Residue swaps in a nanobody against Bud emergence protein 1

The nanobody in this post covers a patch of its target that is rich in aromatic rings. Tyrosine, phenylalanine and tryptophan side chains lie there beside a proline, with acidic residues among them, and a more polar loop runs along one edge. The target is Bud emergence protein 1 (Bem1) from Saccharomycetales, a scaffold protein that helps yeast cells establish polarity. Both the structures and the outcomes here are computed, from models of the interface and predictions made on them, and none is a laboratory measurement.

Residues are numbered sequentially along each chain as shown, not by an antibody scheme.

Target: GPLGSLYAIVLYDFKAEKADELTTYVGENLFICAHHNCEWFIAKPIGRLGGPGLVPVGFVSIIDIATGYATGNDVIEDIKSVNLPTVQEWKSNIARYKASNISLGSVE

Starting nanobody: QVQLQESGGGLVQAGGSLRLSCAASGSDVSSKAMGWYRQAPGKQREFVAISWSSGTNYAGSVKGRFTISRDNAKNTVYLQMNSLEPEDTAVYYCNVKINNLLYWGQGTQVTVSA

A model of the two together, with the target as the first chain:
Amino acid sequence: GPLGSLYAIVLYDFKAEKADELTTYVGENLFICAHHNCEWFIAKPIGRLGGPGLVPVGFVSIIDIATGYATGNDVIEDIKSVNLPTVQEWKSNIARYKASNISLGSVE
Amino acid sequence: QVQLQESGGGLVQAGGSLRLSCAASGSDVSSKAMGWYRQAPGKQREFVAISWSSGTNYAGSVKGRFTISRDNAKNTVYLQMNSLEPEDTAVYYCNVKINNLLYWGQGTQVTVSA
């Protein structure tokens, strides 16, 4: 889409403890929509319903779509490479999109 | 370049305990997510436990019996394994994520006899 995004694979199980977190399991593929302080990603699962929700950056590996392998970059490099929005920026874009009659839940 | 060395595996009777260690060298891993996986013969490698800056998590099959911990001064992560069952028999691997790459140890064999 028009927003910058990343593709990731889950390396460790994460169990959500808050409503805005995404429970996810090793081996799942995630679409990464936003970041918070390079500590959390907003992510959506690929291949099942769920999300968007928060997942720790340390629990996933960013995949280079062209090679199919991990990028080998630090998280800041990957964020910059696609201009991944901050959570604040992402929420602002979603708010304008919601003015067109779509509602999202706890990640607002 | 980071290298991981597991130790502490061996043969133990059901109900017994073992403590696995994973010493990291070549990089400071104190701020990194580090975990344990295991692979039994003929099975896929499966998640066991993870330690990260804000907490720990465990696979359901080991929760309550296994404990992951860290000694950052020694650049080492541990897996305390209690109440071992024959189903825990596997090669146990430590890993760490650095710059989107997983680095793995060579593994240590744990064998639990009935």

In the starting model, the nanobody's framework residues Y37 and F47 lie against target residues Y12 and V26, and the Y37 side chain hydrogen-bonds to the backbone of L11. From CDR2, I50 sits on Y12 and F59, W52 covers F14, P56 and F59, and the N57 side chain bonds to the backbone of D13. CDR3 supplies the rest. N95 bonds to Y12, K97 reaches the backbone of V57 and V60, N99 rests on N73 and D74, and N100 is held by a network of hydrogen bonds around S61, I62, T71, N73 and D78. L101 and L102 touch G72 and L11. Each variant below is compared with the running best, which at the outset is this starting design.

The opening variant carries V96->A and N100->K, both in CDR3. It ranks far worse in the predictions, so the starting design remains the running best. V96 only grazes the target's Y12, while N100 bonds through its side chain to T71, D78 and the backbone of I62 and N73, and through its own backbone to S61. With the swaps in place the model no longer settles on a trustworthy arrangement, so there are no new contacts to read. A likely reason is that lysine, longer and charged, lacks the compact amide group that asparagine uses here, though the V96 swap could also contribute.

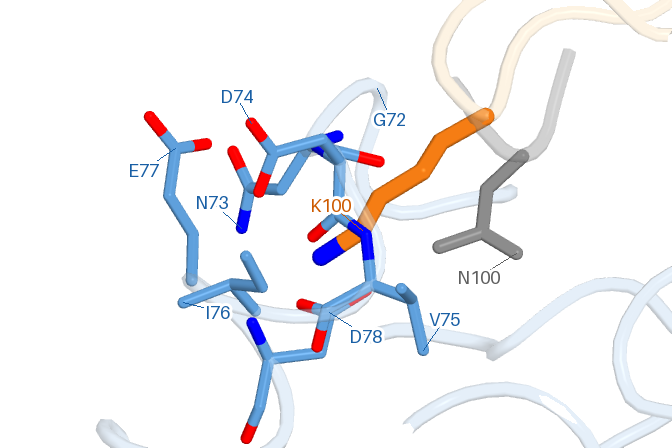
The N100->K swap laid onto the earlier design's pose, with the old side chain in gray, the new one in orange and target residues G72, N73, D74, V75, I76, E77 and D78 in blue. Each close-up shows one of several predicted models, with close polar atoms joined by dashes; the text counts only contacts that most of the models share.

Another CDR3 variant pairs N95->K with N100->W. This too is a large predicted loss, and the starting design stays in place. N95 normally bonds to and rests on the target's Y12, and N100 holds the network just described. Neither replacement has a reliable modelled position. Tryptophan is much bulkier than asparagine and has no amide group, which probably suits the N100 site poorly, but the pair cannot show how much of the loss belongs to each swap.

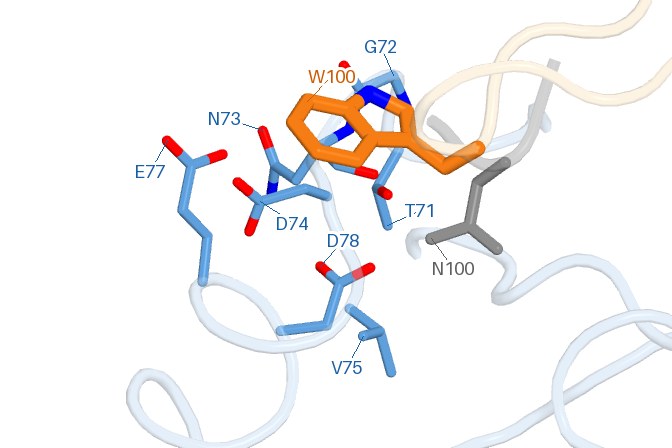
The N100->W swap laid onto the earlier design's pose, with target residues T71, G72, N73, D74, V75, E77 and D78.

N95->W is tried alone, and it ranks far worse, leaving the running best unchanged. Here the loss belongs to a single position. The asparagine's hydrogen bond and close contact with the target's Y12 give way to a side chain the model cannot place with confidence. Tryptophan could in principle stack on a tyrosine, so the likelier problem is its size in a spot that holds a small polar residue.

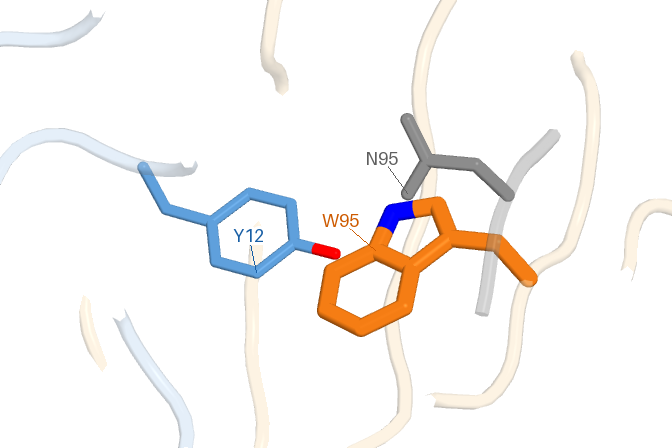
The N95->W swap beside target residue Y12.

The next variant combines N57->S in CDR2 with L101->Q in CDR3. It ranks better, a plain predicted gain, and becomes the running best. S57 keeps the side-chain hydrogen bond to the backbone of the target's D13 that N57 made. At the other site, L101 rested on G72, whereas Q101 only brushes A70 and G72. Nothing in these contacts explains the gain, and the two swaps cannot be separated.

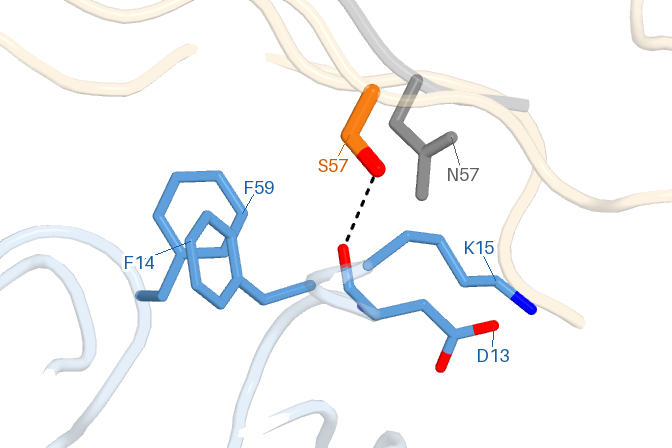
The N57->S swap, with target residues D13, F14, K15 and F59.

W52->A and L102->P come next, one in CDR2 and one in CDR3. The variant ranks far worse and is set aside. In the running best, W52 lies across the target's W40, P56 and F59, and L102 rests on L11. Neither new residue has a dependable modelled position. Alanine gives up nearly all of the tryptophan's aromatic surface, a probable source of trouble against such a greasy patch, although the proline may matter as well.

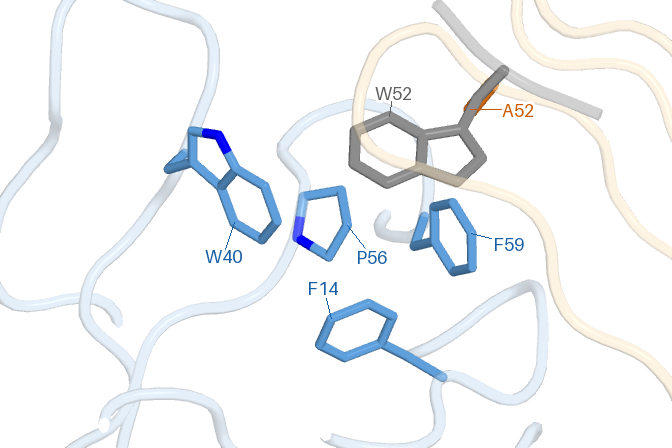
The W52->A swap laid onto the earlier design's pose, with target residues F14, W40, P56 and F59.

N99->S, in CDR3, makes no real difference to the predicted ranking, so the running best keeps N99. The asparagine rests on the target's N73 and D74. The serine is smaller and touches less, but it forms a hydrogen bond to D74. One plausible reading is that the new bond roughly offsets the lost contact.

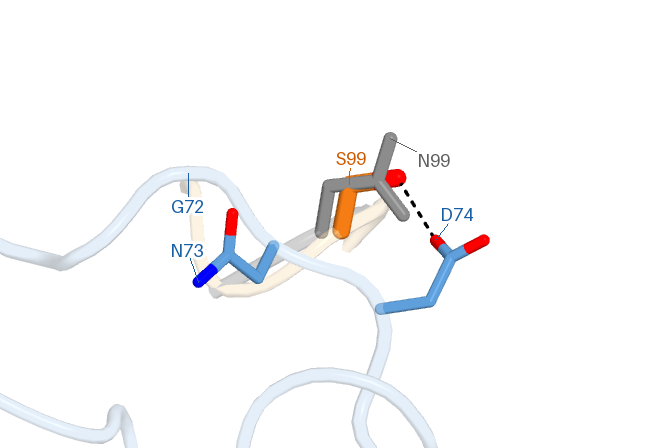
The N99->S swap, with target residues G72, N73 and D74.

G35->V changes a CDR1 position that only skims the target's Y12. The variant ranks better and becomes the running best, now carrying V35, S57 and Q101. V35 rests on Y12, and this added nonpolar contact with an aromatic ring is the likeliest source of the gain. It comes at a price: the bond from Y37 to the backbone of L11 disappears, as do F47's contact with D13 and N95's contact with Y12.

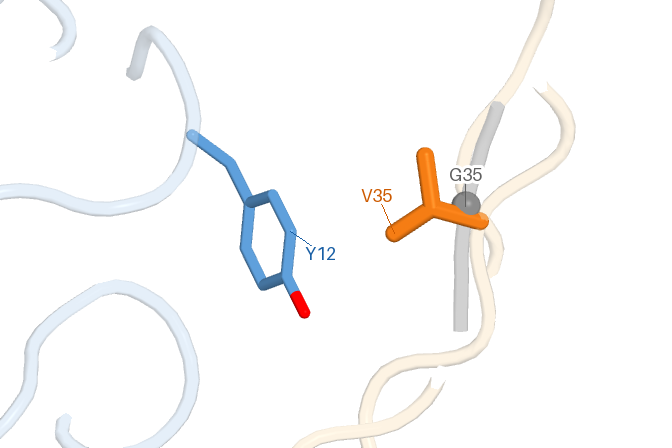
The G35->V swap beside target residue Y12.

A CDR2 variant then joins G55->K with S57->N, the latter restoring the starting residue. The prediction is a large loss, and the running best holds. On paper the swapped positions do well: K55 rests on the target's W40 and P56, and N57 bonds to the backbone of D13 and touches F59. Elsewhere, W52 moves off F59 and onto E39 and V57, while K97 loses its contact with L11 and G58. The local gains may be paid for by this shift, but the contacts alone do not account for so large a drop.

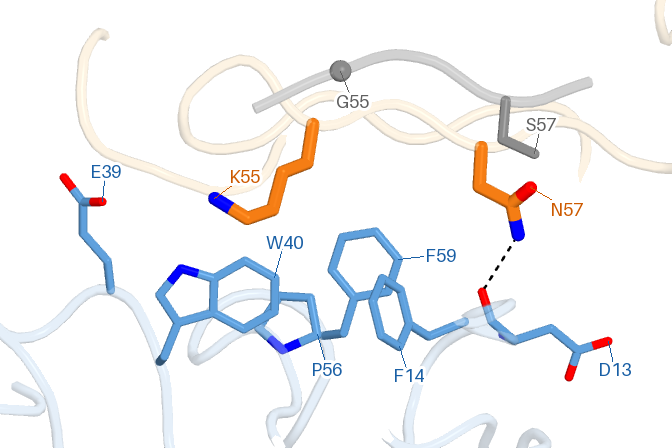
The G55->K and S57->N swaps, with target residues D13, F14, E39, W40, P56 and F59.

N99->S returns, this time in the nanobody that carries V35. Now it ranks worse, and N99 stays. The contacts change just as they did before, with the asparagine's hold on the target's N73 and D74 traded for a serine hydrogen bond to D74. Since the same exchange was neutral earlier, the contacts do not say why it costs something here; the surrounding sequence seems to matter.

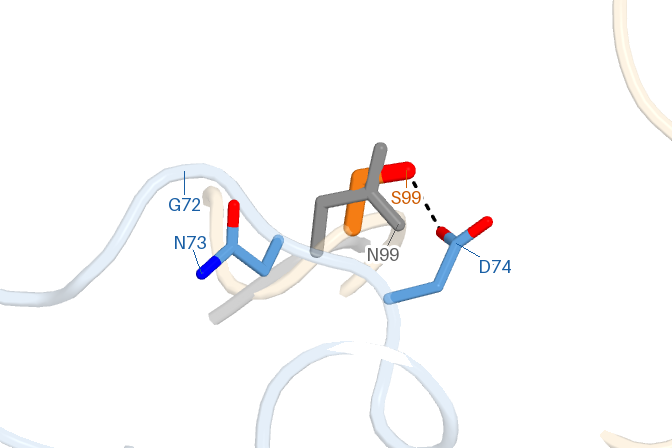
The N99->S swap in the V35-bearing nanobody, with target residues G72, N73 and D74.

W52->Y asks whether a different aromatic residue can serve at the CDR2 tryptophan. The variant ranks far worse, and W52 remains. The tryptophan rests on the target's P56 and F59, while the tyrosine has no reliable modelled position. Tyrosine is aromatic too, but it has a smaller ring system and a polar hydroxyl, so the site probably needs the tryptophan's broader surface.

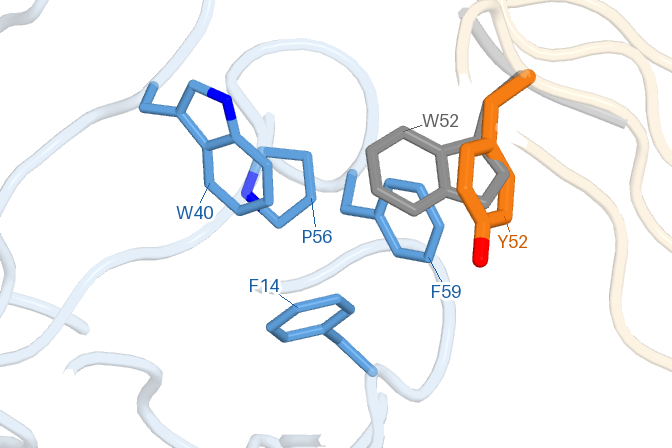
The W52->Y swap laid onto the earlier design's pose, with target residues F14, W40, P56 and F59.

G55->K is now tested without a partner. It ranks worse, so G55 stays in the running best. The glycine makes no lasting contact, whereas K55 lies along the target's W40, P56 and F59. Meanwhile N99 lets go of D74, and N100 loses its bond to the backbone of N73. The cost at that polar loop may outweigh what the lysine adds, although this is only an inference.

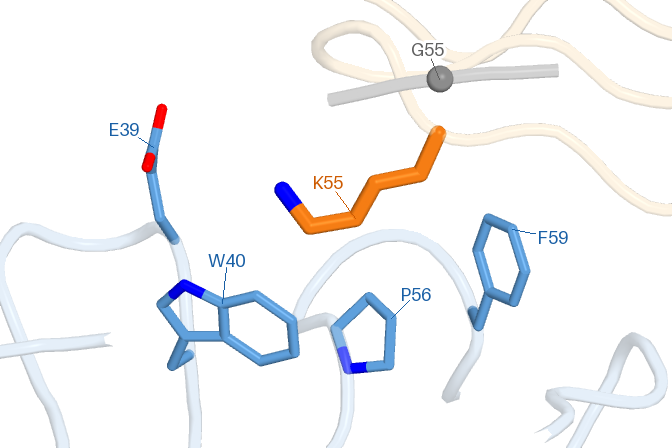
The G55->K swap, with target residues E39, W40, P56 and F59.

I50->V is a small change on paper, the trimming of one carbon from a nonpolar CDR2 side chain. Even so, it ranks far worse and is dropped. I50 rests on the target's Y12 and F59, and the modelled interface loses its definition once valine is there. The shorter side chain probably fills the space between those rings less well.

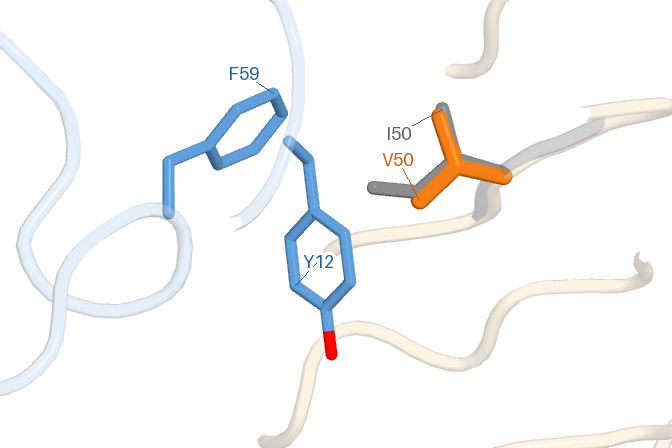
The I50->V swap laid onto the earlier design's pose, with target residues Y12 and F59.

Q101->H, in CDR3, brings a predicted gain and becomes the running best, alongside V35 and S57. Q101 skimmed the target's A70, T71 and G72, and H101 still touches A70 and G72 only lightly. The one new contact is made by its neighbor L102, which now reaches Y12. That may help, but changes this small leave the gain largely unexplained.

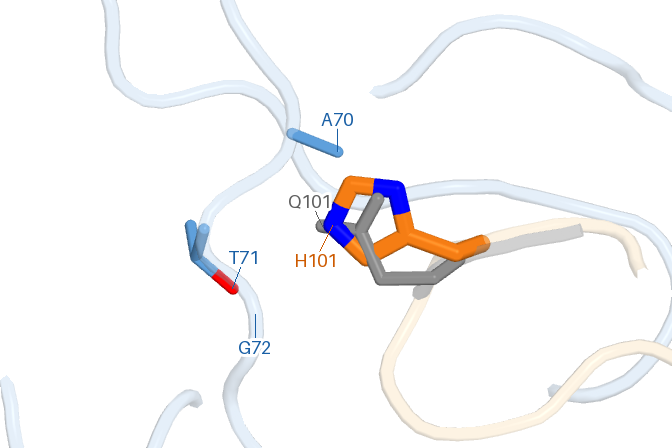
The Q101->H swap, with target residues A70, T71 and G72.

The following variant reverts V35->G and adds G55->K, while S57 and H101 stay. It ranks far better, a large predicted gain, and takes over as the running best. K55 again lies along the target's W40, P56 and F59, but now it also forms a salt bridge with E39, a pairing of opposite charges that was absent when the lysine was tried alone. With glycine back at 35, Y37 regains its bond to the backbone of L11, and both Y37 and F47 rest on Y12. N99's contact with D74 and L102's with Y12 are lost. The salt bridge is a likely contributor, but the gain belongs to the combination.

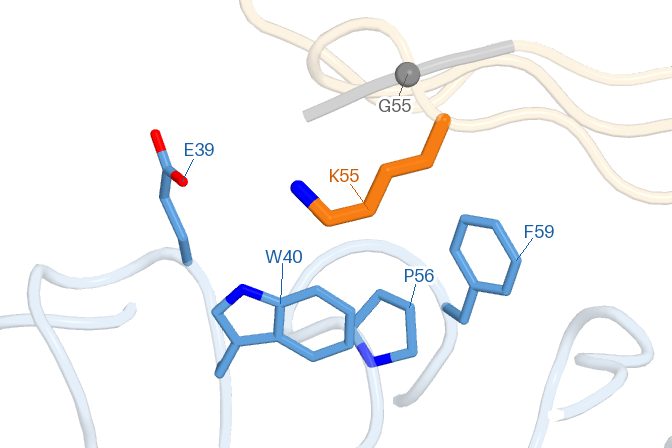
The G55->K swap, with target residues E39, W40, P56 and F59.

I50->L and S57->D come together in CDR2. The variant ranks far worse, and the running best stands. L50 keeps contact with the target's Y12 and F59, but D57 loses both the bond to the backbone of D13 and the contact with F59. Y37's bond to L11 goes too. Placing a negative charge near the negative D13 is a probable weakness, though the leucine cannot be cleared of blame.

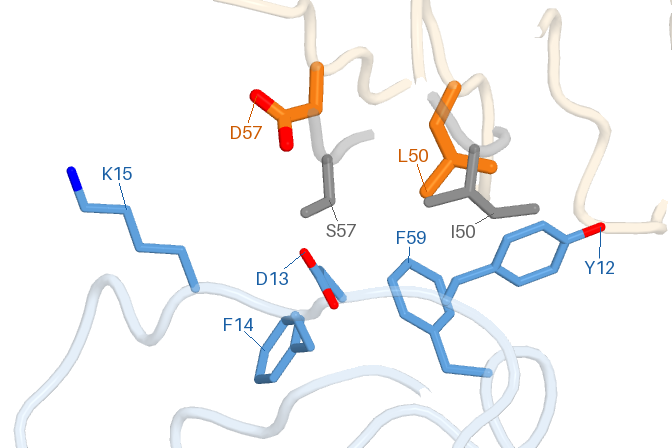
The I50->L and S57->D swaps, with target residues Y12, D13, F14, K15 and F59.

S57->L and N99->Y change CDR2 and CDR3 at once. This is another large predicted loss, and neither swap is kept. S57 bonds to the backbone of the target's D13 and touches F59, while N99 rests on G72 and N73. Neither replacement has a trustworthy modelled position. Leucine's side chain cannot form hydrogen bonds, which may be part of the problem, but the share due to the bulky tyrosine is unknown.

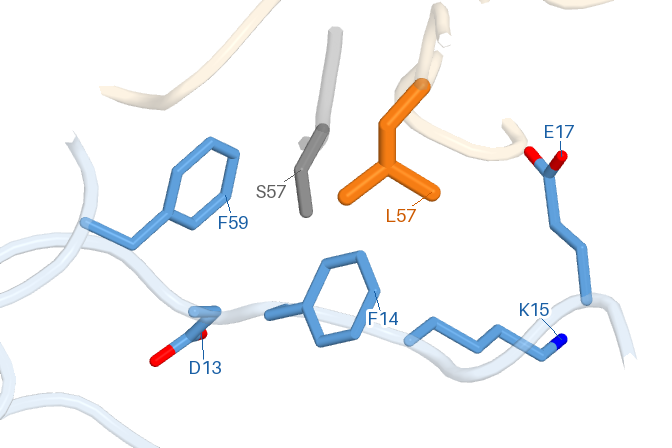
The S57->L swap, with target residues D13, F14, K15, E17 and F59.

The overall best is therefore the variant with G35, K55, S57 and H101. It differs from the starting design by G55->K, N57->S and L101->H, and it is predicted to rank far better.

Final nanobody: QVQLQESGGGLVQAGGSLRLSCAASGSDVSSKAMGWYRQAPGKQREFVAISWSSKTSYAGSVKGRFTISRDNAKNTVYLQMNSLEPEDTAVYYCNVKINNHLYWGQGTQVTVSA

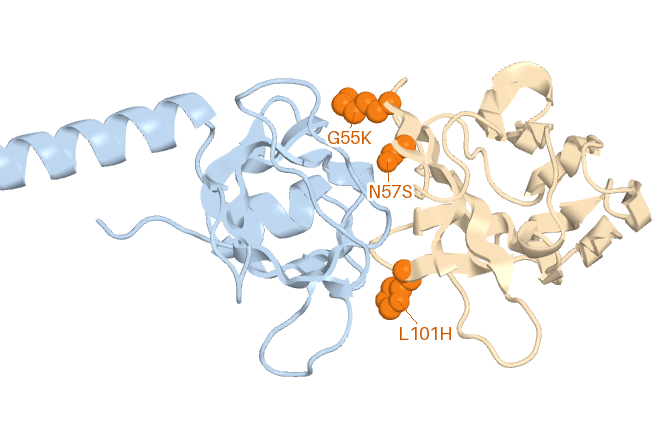
The whole final complex, with the target in pale blue, the binder in pale orange and the side chains that differ from the start as orange spheres.

What does this target want from a binder? The predictions favor a broad aromatic residue at 52, where tryptophan covers P56 and F59 and even tyrosine falls short. They favor isoleucine at 50, against Y12 and F59; valine fails there alone, and leucine fails in company with another swap. At 95, a compact polar asparagine suits Y12 and tryptophan does not. At 100, asparagine anchors the polar loop, and both replacements fail, though each was tested with a partner.

At 57, a small side chain that can reach the backbone of D13 looks best, and serine is the one carried forward. Aspartate and leucine both appear in failed pairs, so the case against them is suggestive. At 55, lysine can pair with E39, but its value depends on context: it loses rank beside V35 and Q101 and is part of a large gain beside G35 and H101. Asparagine at 99 is the safer choice over serine, and 101 seems to accept polar residues with little contact. K97, which bonds to the backbone of V57 and V60, was never changed, so its importance is only presumed. The main things to avoid are trimming the nonpolar contacts around Y12 and F59, forcing bulk into the asparagine sites, and judging a swap by its new contacts alone.